# Shaping a nanobody against ribosomal protein bL21

The target, large ribosomal subunit protein bL21 from Planctomycetota: MYAIIKDRGKQYKVRAGERHLIDLKANAQIGETVEFHDILVYSDEGGNAAFRAADNKNAKVIAEIEGMKKTAKSMTIKFRRRKESMTRKGHREKYTQIKIKEILLG

The starting nanobody: QVQLVESGGGLVQAGGSLRLSCAASGFTDRIKRMAWFRRAPGKEREFVAAIILSDGDEFYTDSVKGRFTISRDHAKNTVSLQMNSLRPEDTAVYYCATNLRGERRTYWGQGTRVTVSA

In silico complex, binder last:
Amino acid sequence: MYAIIKDRGKQYKVRAGERHLIDLKANAQIGETVEFHDILVYSDEGGNAAFRAADNKNAKVIAEIEGMKKTAKSMTIKFRRRKESMTRKGHREKYTQIKIKEILLG
Amino acid sequence: QVQLVESGGGLVQAGGSLRLSCAASGFTDRIKRMAWFRRAPGKEREFVAAIILSDGDEFYTDSVKGRFTISRDHAKNTVSLQMNSLRPEDTAVYYCATNLRGERRTYWGQGTRVTVSA
Repeated sequence: MYAIIKDRGKQYKVRAGERHLIDLKANAQIGETVEFHDILVYSDEGGNAAFRAADNKNAKVIAEIEGMKKTAKSMTIKFRRRKESMTRKGHREKYTQIKIKEILLG
Repeated sequence: QVQLVESGGGLVQAGGSLRLSCAASGFTDRIKRMAWFRRAPGKEREFVAAIILSDGDEFYTDSVKGRFTISRDHAKNTVSLQMNSLRPEDTAVYYCATNLRGERRTYWGQGTRVTVSA
């Protein structure tokens, strides 16, 4: 069984027991439980995906905060002088690591 | 009851394109989301794409990103799926789906078959 959740403009396909990196959550504490209520899709008992109403308050994904992770630093210079932001990579993005505990469909 | 009618399926060579359409009727003022799902022979139904009608947010399964585009037609409660760079593994019956505000049930169309030959 899996669910597809939307969190802060991004989507994640999740199953119980998986670890995922999500956008950094301020003030997250290791061991803290977080809930995701914006479930777009779930798989039923037969594994068939179905659409879930956004206003179903009893449907949620429960996860546990495991900590913060940084991405590997990119050292590539992307050039170029084209009006867009030049490459100034060297910055490592920070993410919150979670472990999916439970998918409840209500 | 809301009714969903798919059209546009057919046989196409790999690398080709198809455009599916889904028209909704009945209780259409309660429709907030429309989506495409597909079922290949012997496999479970999987999510393909969805659009939120109020703001146009689009969602795609990873295997179709960059190749499929979901869009709302100017006619209300009609959505389309433009499928480009089709592959044999895209062969499936494609189902239009929605749910109504305040309900948990998914409403399904009858499906339209897409066959992509090598």

The site spans target strands bearing I4, L40, V41, A49, A50 and F51, and a loop containing R52, D55 and N56. Residues belong to the nanobody unless marked as the target's, and numbering is sequential rather than by an antibody scheme. All structures and outcomes here are computed, and none has been confirmed by experiment.

## The CDR loops and target F51

What does R33D + A35I do in CDR1? It is predicted to improve binding and becomes the current lead. R33 lay against target L40, F51 and A54, whereas D33 only grazes target F51, and I35 offers that ring a larger hydrophobic side chain. The nanobody shifts, and framework E44 gains salt bridges to target K13 and R15. Neither substitution can be credited alone.

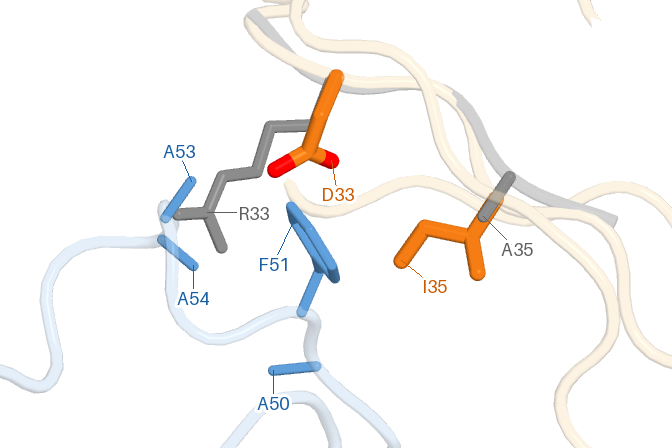
R33D + A35I near target F51 and A54, with the old binder laid onto the new pose, old side chains gray, new ones orange and target residues blue. The close-ups each come from a single predicted structure, whose polar contacts are dashed; the discussion ignores those that don't recur across predictions.

How does D33E + I35A + S54R fare? It comes out behind in the prediction. Both CDR1 residues touching target F51 change, while S54 in CDR2 had no stable contact. Losing isoleucine's bulk may matter, but there is no reliable pose to inspect.

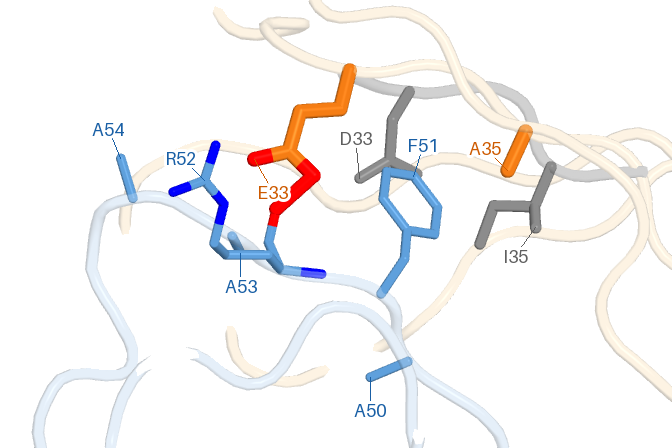
D33E + I35A beside target F51 and R52.

What about I52Q + R104L, in CDR2 and CDR3? Predicted binding is essentially unchanged, so the lead stays. Position 52 trades packing against target F51 for a hydrogen bond to target R52, and L104 meets target N56. Losses elsewhere, including E44's salt bridge to target K13, may offset these gains.

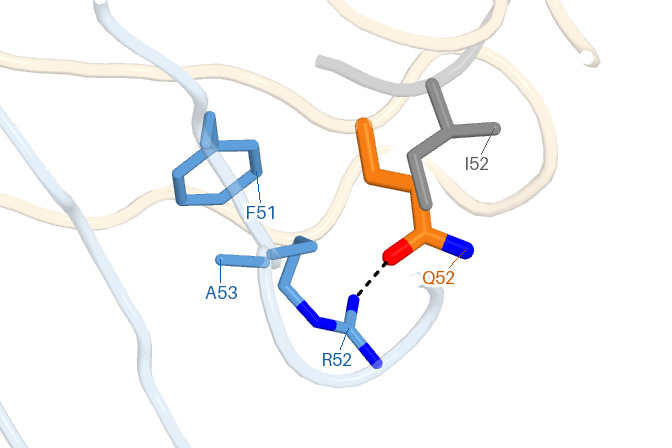
I52Q beside target F51, R52 and A53.

What if two CDR3 arginines are replaced through R104A + R105Y? The variant is computed to be unfavorable. Two positive charges disappear, but both positions merely brush target N48 before and after, so the contacts do not explain the result.

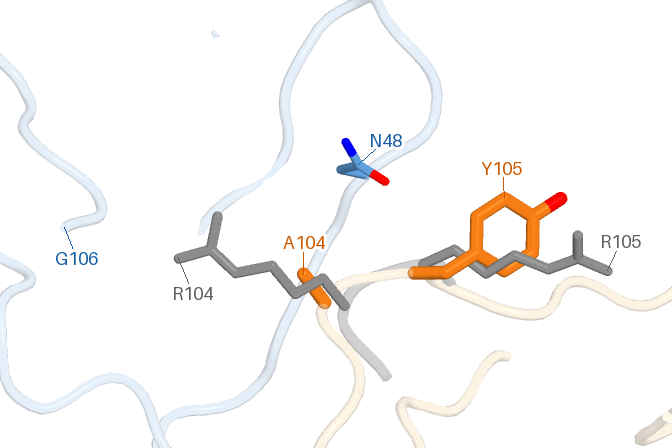
R104A + R105Y with target N48 and G106.

How does A50S + F59L + G102E compare? It is expected to reduce affinity. In CDR2, A50 touched target F51 and F59 covered target L40 and F51, while G102 in CDR3 had no regular partner. A polar serine and a smaller leucine may suit that hydrophobic patch less well, though the variant cannot be placed with confidence.

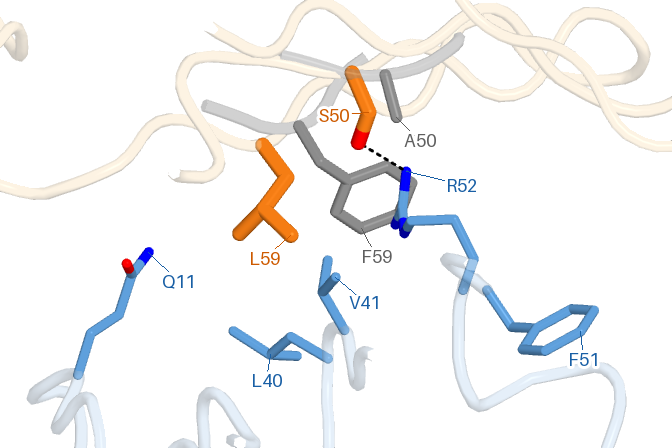
A50S + F59L near target L40, V41 and F51.

What happens with K32R + D33Y in CDR1? Predicted binding stays about level, and the pair is not kept. Arginine preserves lysine's salt bridge to target D55. Tyrosine lies more fully against target F51 than aspartate did, without an evident net benefit.

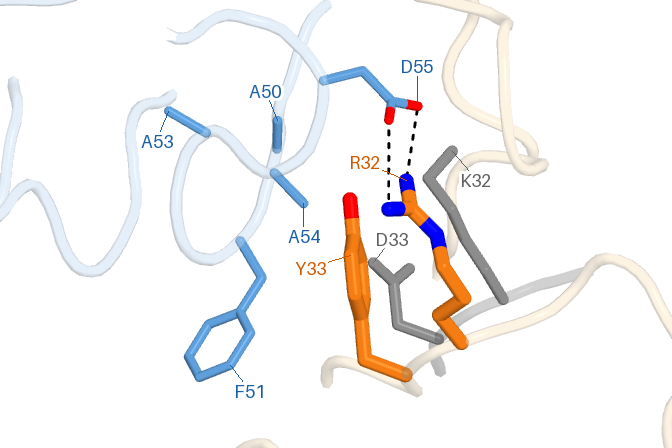
K32R + D33Y near target F51 and D55.

## Along target A49 to R52

Where does I52Q + E58T + T106L land? It comes out ahead in the prediction, and all three substitutions are carried forward. In CDR3, T106's hydrogen bond to the backbone of target A49 gives way to leucine packing against target A49 and A50, a natural match for their methyl groups. In CDR2, Q52 leaves target F51 to hydrogen-bond with target R52, which also gains a salt bridge from D33. Position 58 has no lasting contact either way, and this variant cannot separate the three contributions.

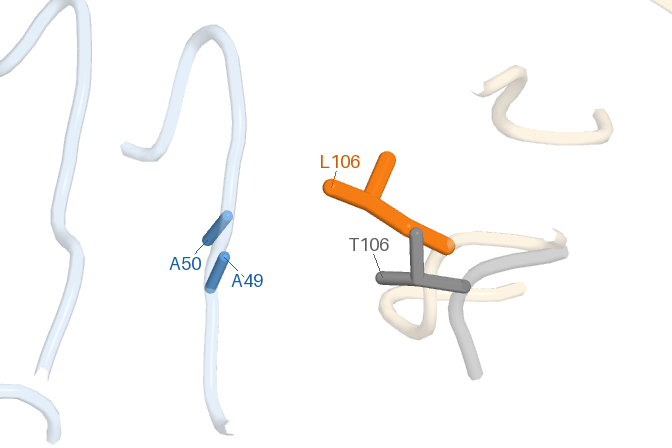
T106L beside target A49 and A50, with the old binder laid onto the new pose.

What does I35V, one carbon shorter, do in CDR1? It is predicted to impair binding. Valine still reaches target F51, but target R52 loses its salt bridge with D33 and its packing with Q52. Isoleucine's extra bulk may help hold those neighbors in position.

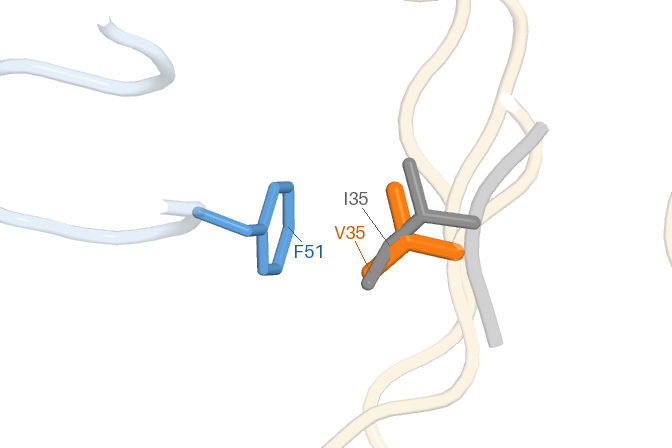
I35V beside target F51.

And L106E in CDR3? Predicted binding is greatly reduced. The nanobody adopts a different pose, with glutamate against target F51 and R52 and hydrogen-bonded to the backbone of target A53. The two target alanines that leucine covered probably make a poor home for a charge.

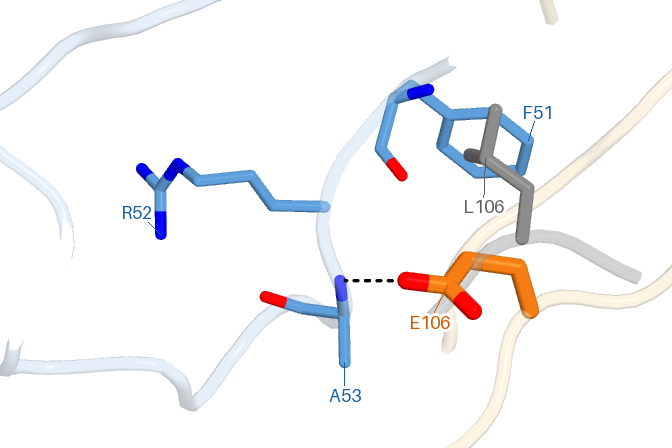
L106E near target F51, R52 and A53, with the old binder laid onto the new pose.

How does the CDR3 pair R104L + L106T do? It is computed to be strongly unfavorable. L104 keeps arginine's packing against target N56 but lacks its hydrogen bond, while T106 exchanges nonpolar contact for a hydrogen bond to the backbone of target A49. Target R52 also loses the D33 salt bridge and Q52 packing.

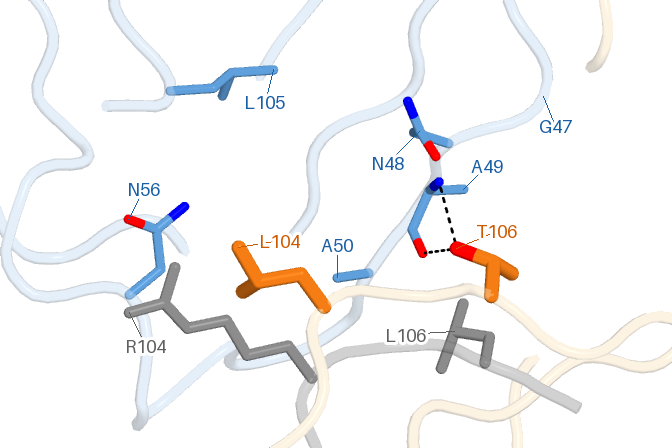
R104L + L106T near target A49, A50 and N56.

What does L106T do alone? It is expected to reduce affinity. Threonine again bonds to the backbone of target A49, the same contacts with target R52 disappear, and framework F47 leaves target F51. This isolates leucine's value and suggests that its packing helps seat the wider interface.

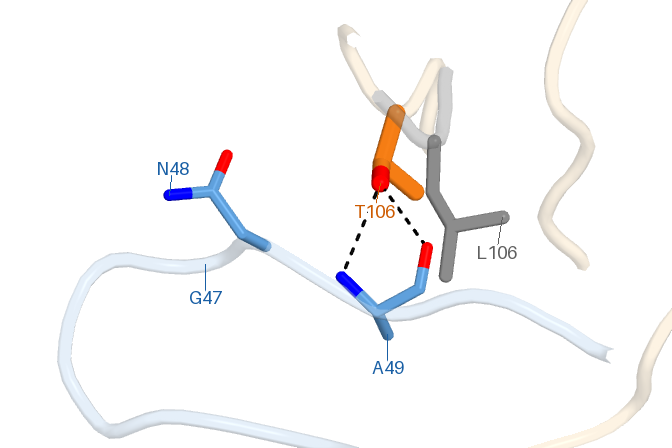
L106T near target G47, N48 and A49, with the old binder laid onto the new pose.

And R104L alone? It is expected to enhance affinity and joins the current lead. Leucine rests against target N56 without arginine's hydrogen bond, and Q52 loses its hydrogen bond to target R52. These contacts explain neither the gain nor why R104L deepens the predicted loss when paired with L106T. Its effect appears to depend on the surrounding sequence.

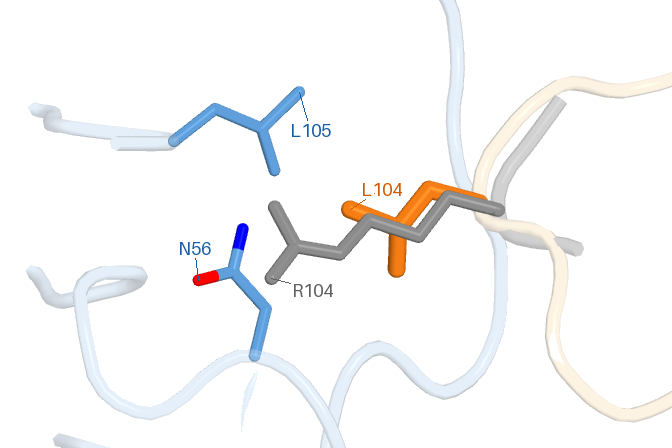
R104L beside target N56 and L105.

## The residues surrounding target F51 and R52

What follows from N99Y in CDR3? It is predicted to impair binding severely. N99 hydrogen-bonds to the backbone of target F51, and a bulky tyrosine probably cannot fit where that short amide sits. The variant yields no dependable pose to check this against.

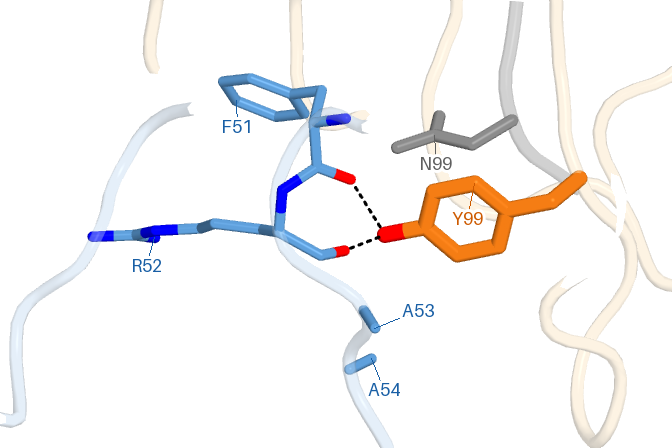
N99Y near target F51, R52 and A53.

How does I35A + Q52E + L104R, spanning all three CDRs, compare? It comes out far behind in the prediction. The replaced residues contacted target F51, R52 and N56, respectively. Glutamate could in principle pair with target R52, but no trustworthy pose emerges. Shrinking position 35 and restoring R104 both run against the single-substitution results.

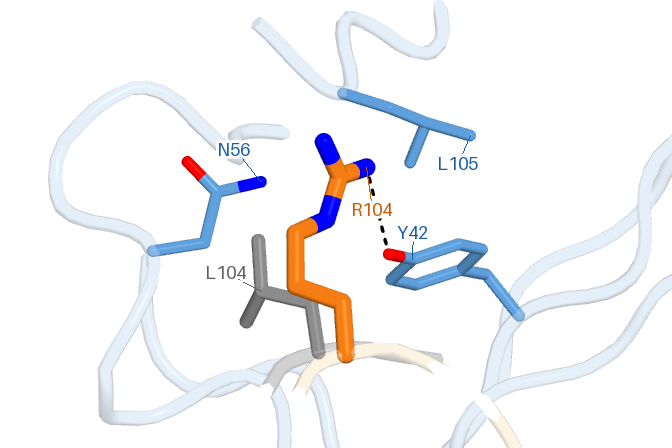
L104R near target Y42, N56 and L105.

What about D33M + I35V + F59L, across CDR1 and CDR2? Predicted binding is sharply reduced, and the placement is uncertain. Methionine cannot reproduce D33's salt bridge to target R52, and the other substitutions shrink two side chains that met target F51. Any of these losses could contribute.

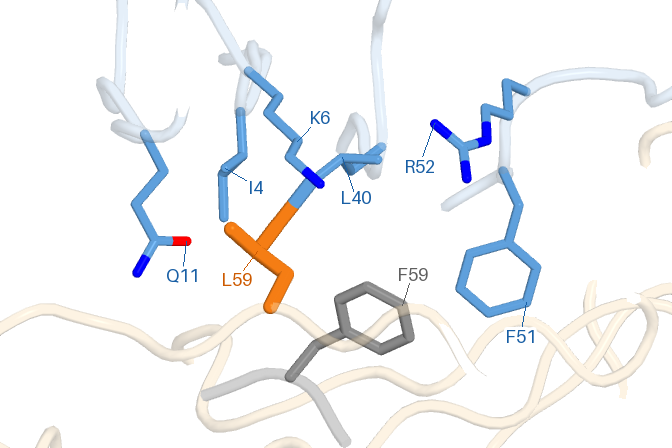
F59L near target L40, F51 and R52.

What if I35A + Q52I + L106T restores three starting residues? The variant is computed to be highly unfavorable. A35 still touches target F51, I52 has no settled partner, and T106 returns to the backbone of target A49. D57 replaces D33 as the salt-bridge partner of target R52, and N99 loses its hydrogen bond to target F51. The new bridge apparently cannot make up for the losses.

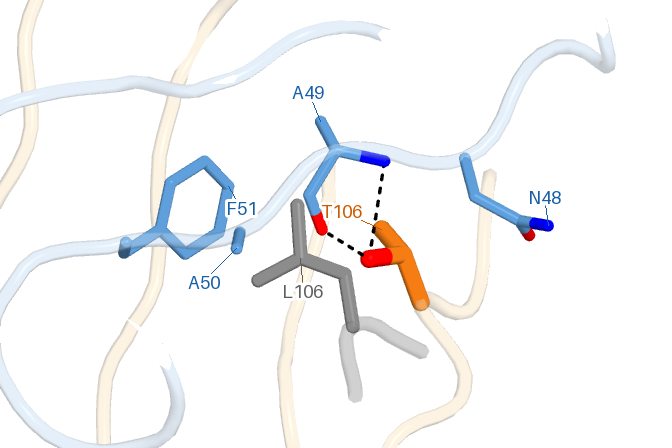
L106T near target A49, A50 and F51.

How does K32Y + D33F + I35L fare in CDR1? It is expected to reduce affinity greatly. It removes K32's positive charge from beside target R52, but also removes D33's salt bridge to that arginine and changes the branching of position 35 against target F51. Without a credible pose, the cause remains unresolved.

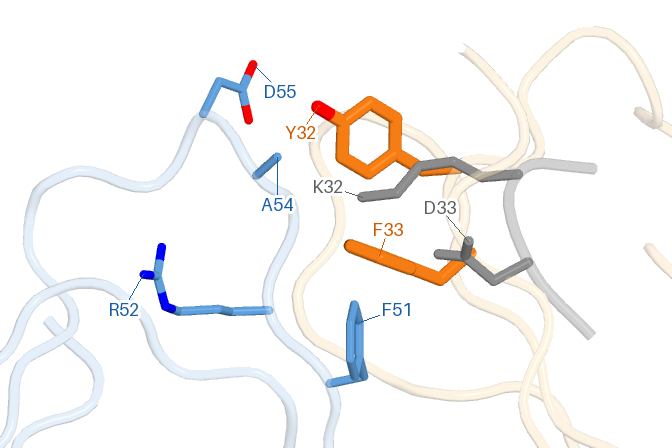
K32Y + D33F near target F51, R52 and D55.

## The whole interface

The best design carries R33D + A35I + I52Q + E58T + R104L + T106L. It comes out far ahead of the start in the prediction, with moderate confidence in its modelled interface.

Its sequence: QVQLVESGGGLVQAGGSLRLSCAASGFTDRIKDMIWFRRAPGKEREFVAAIQLSDGDTFYTDSVKGRFTISRDHAKNTVSLQMNSLRPEDTAVYYCATNLRGELRLYWGQGTRVTVSA

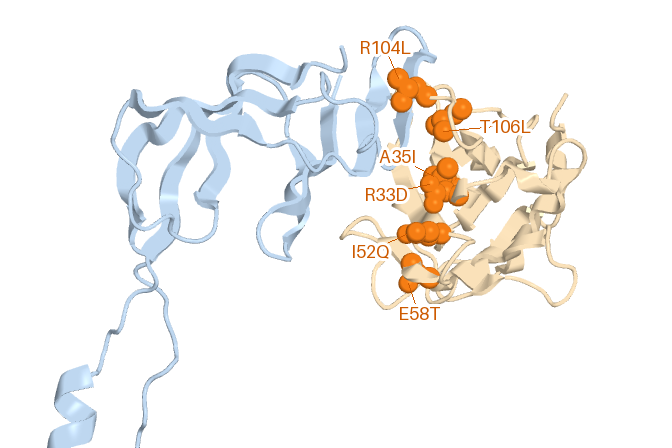
The final complex, with the target pale blue, the binder pale orange and side chains that differ from the start as orange spheres.

The predictions favor a hydrophobic surround for target F51, supplied by I35, F47, A50 and F59. Single substitutions give the clearest preferences: isoleucine over valine at 35, leucine over threonine or glutamate at 106 against target A49 and A50, and leucine over arginine at 104 when L106 is present.

At the polar edge, they favor compact N99 beside the backbone of target F51. Acidic D33 and neutral Q52 meet target R52 in the best design, though neither is tested alone, while framework E44 pairs with target R15. The changes to avoid, by these predictions, are shrinking the side chains around target F51, putting a charge at 106 and placing a bulky ring at 99.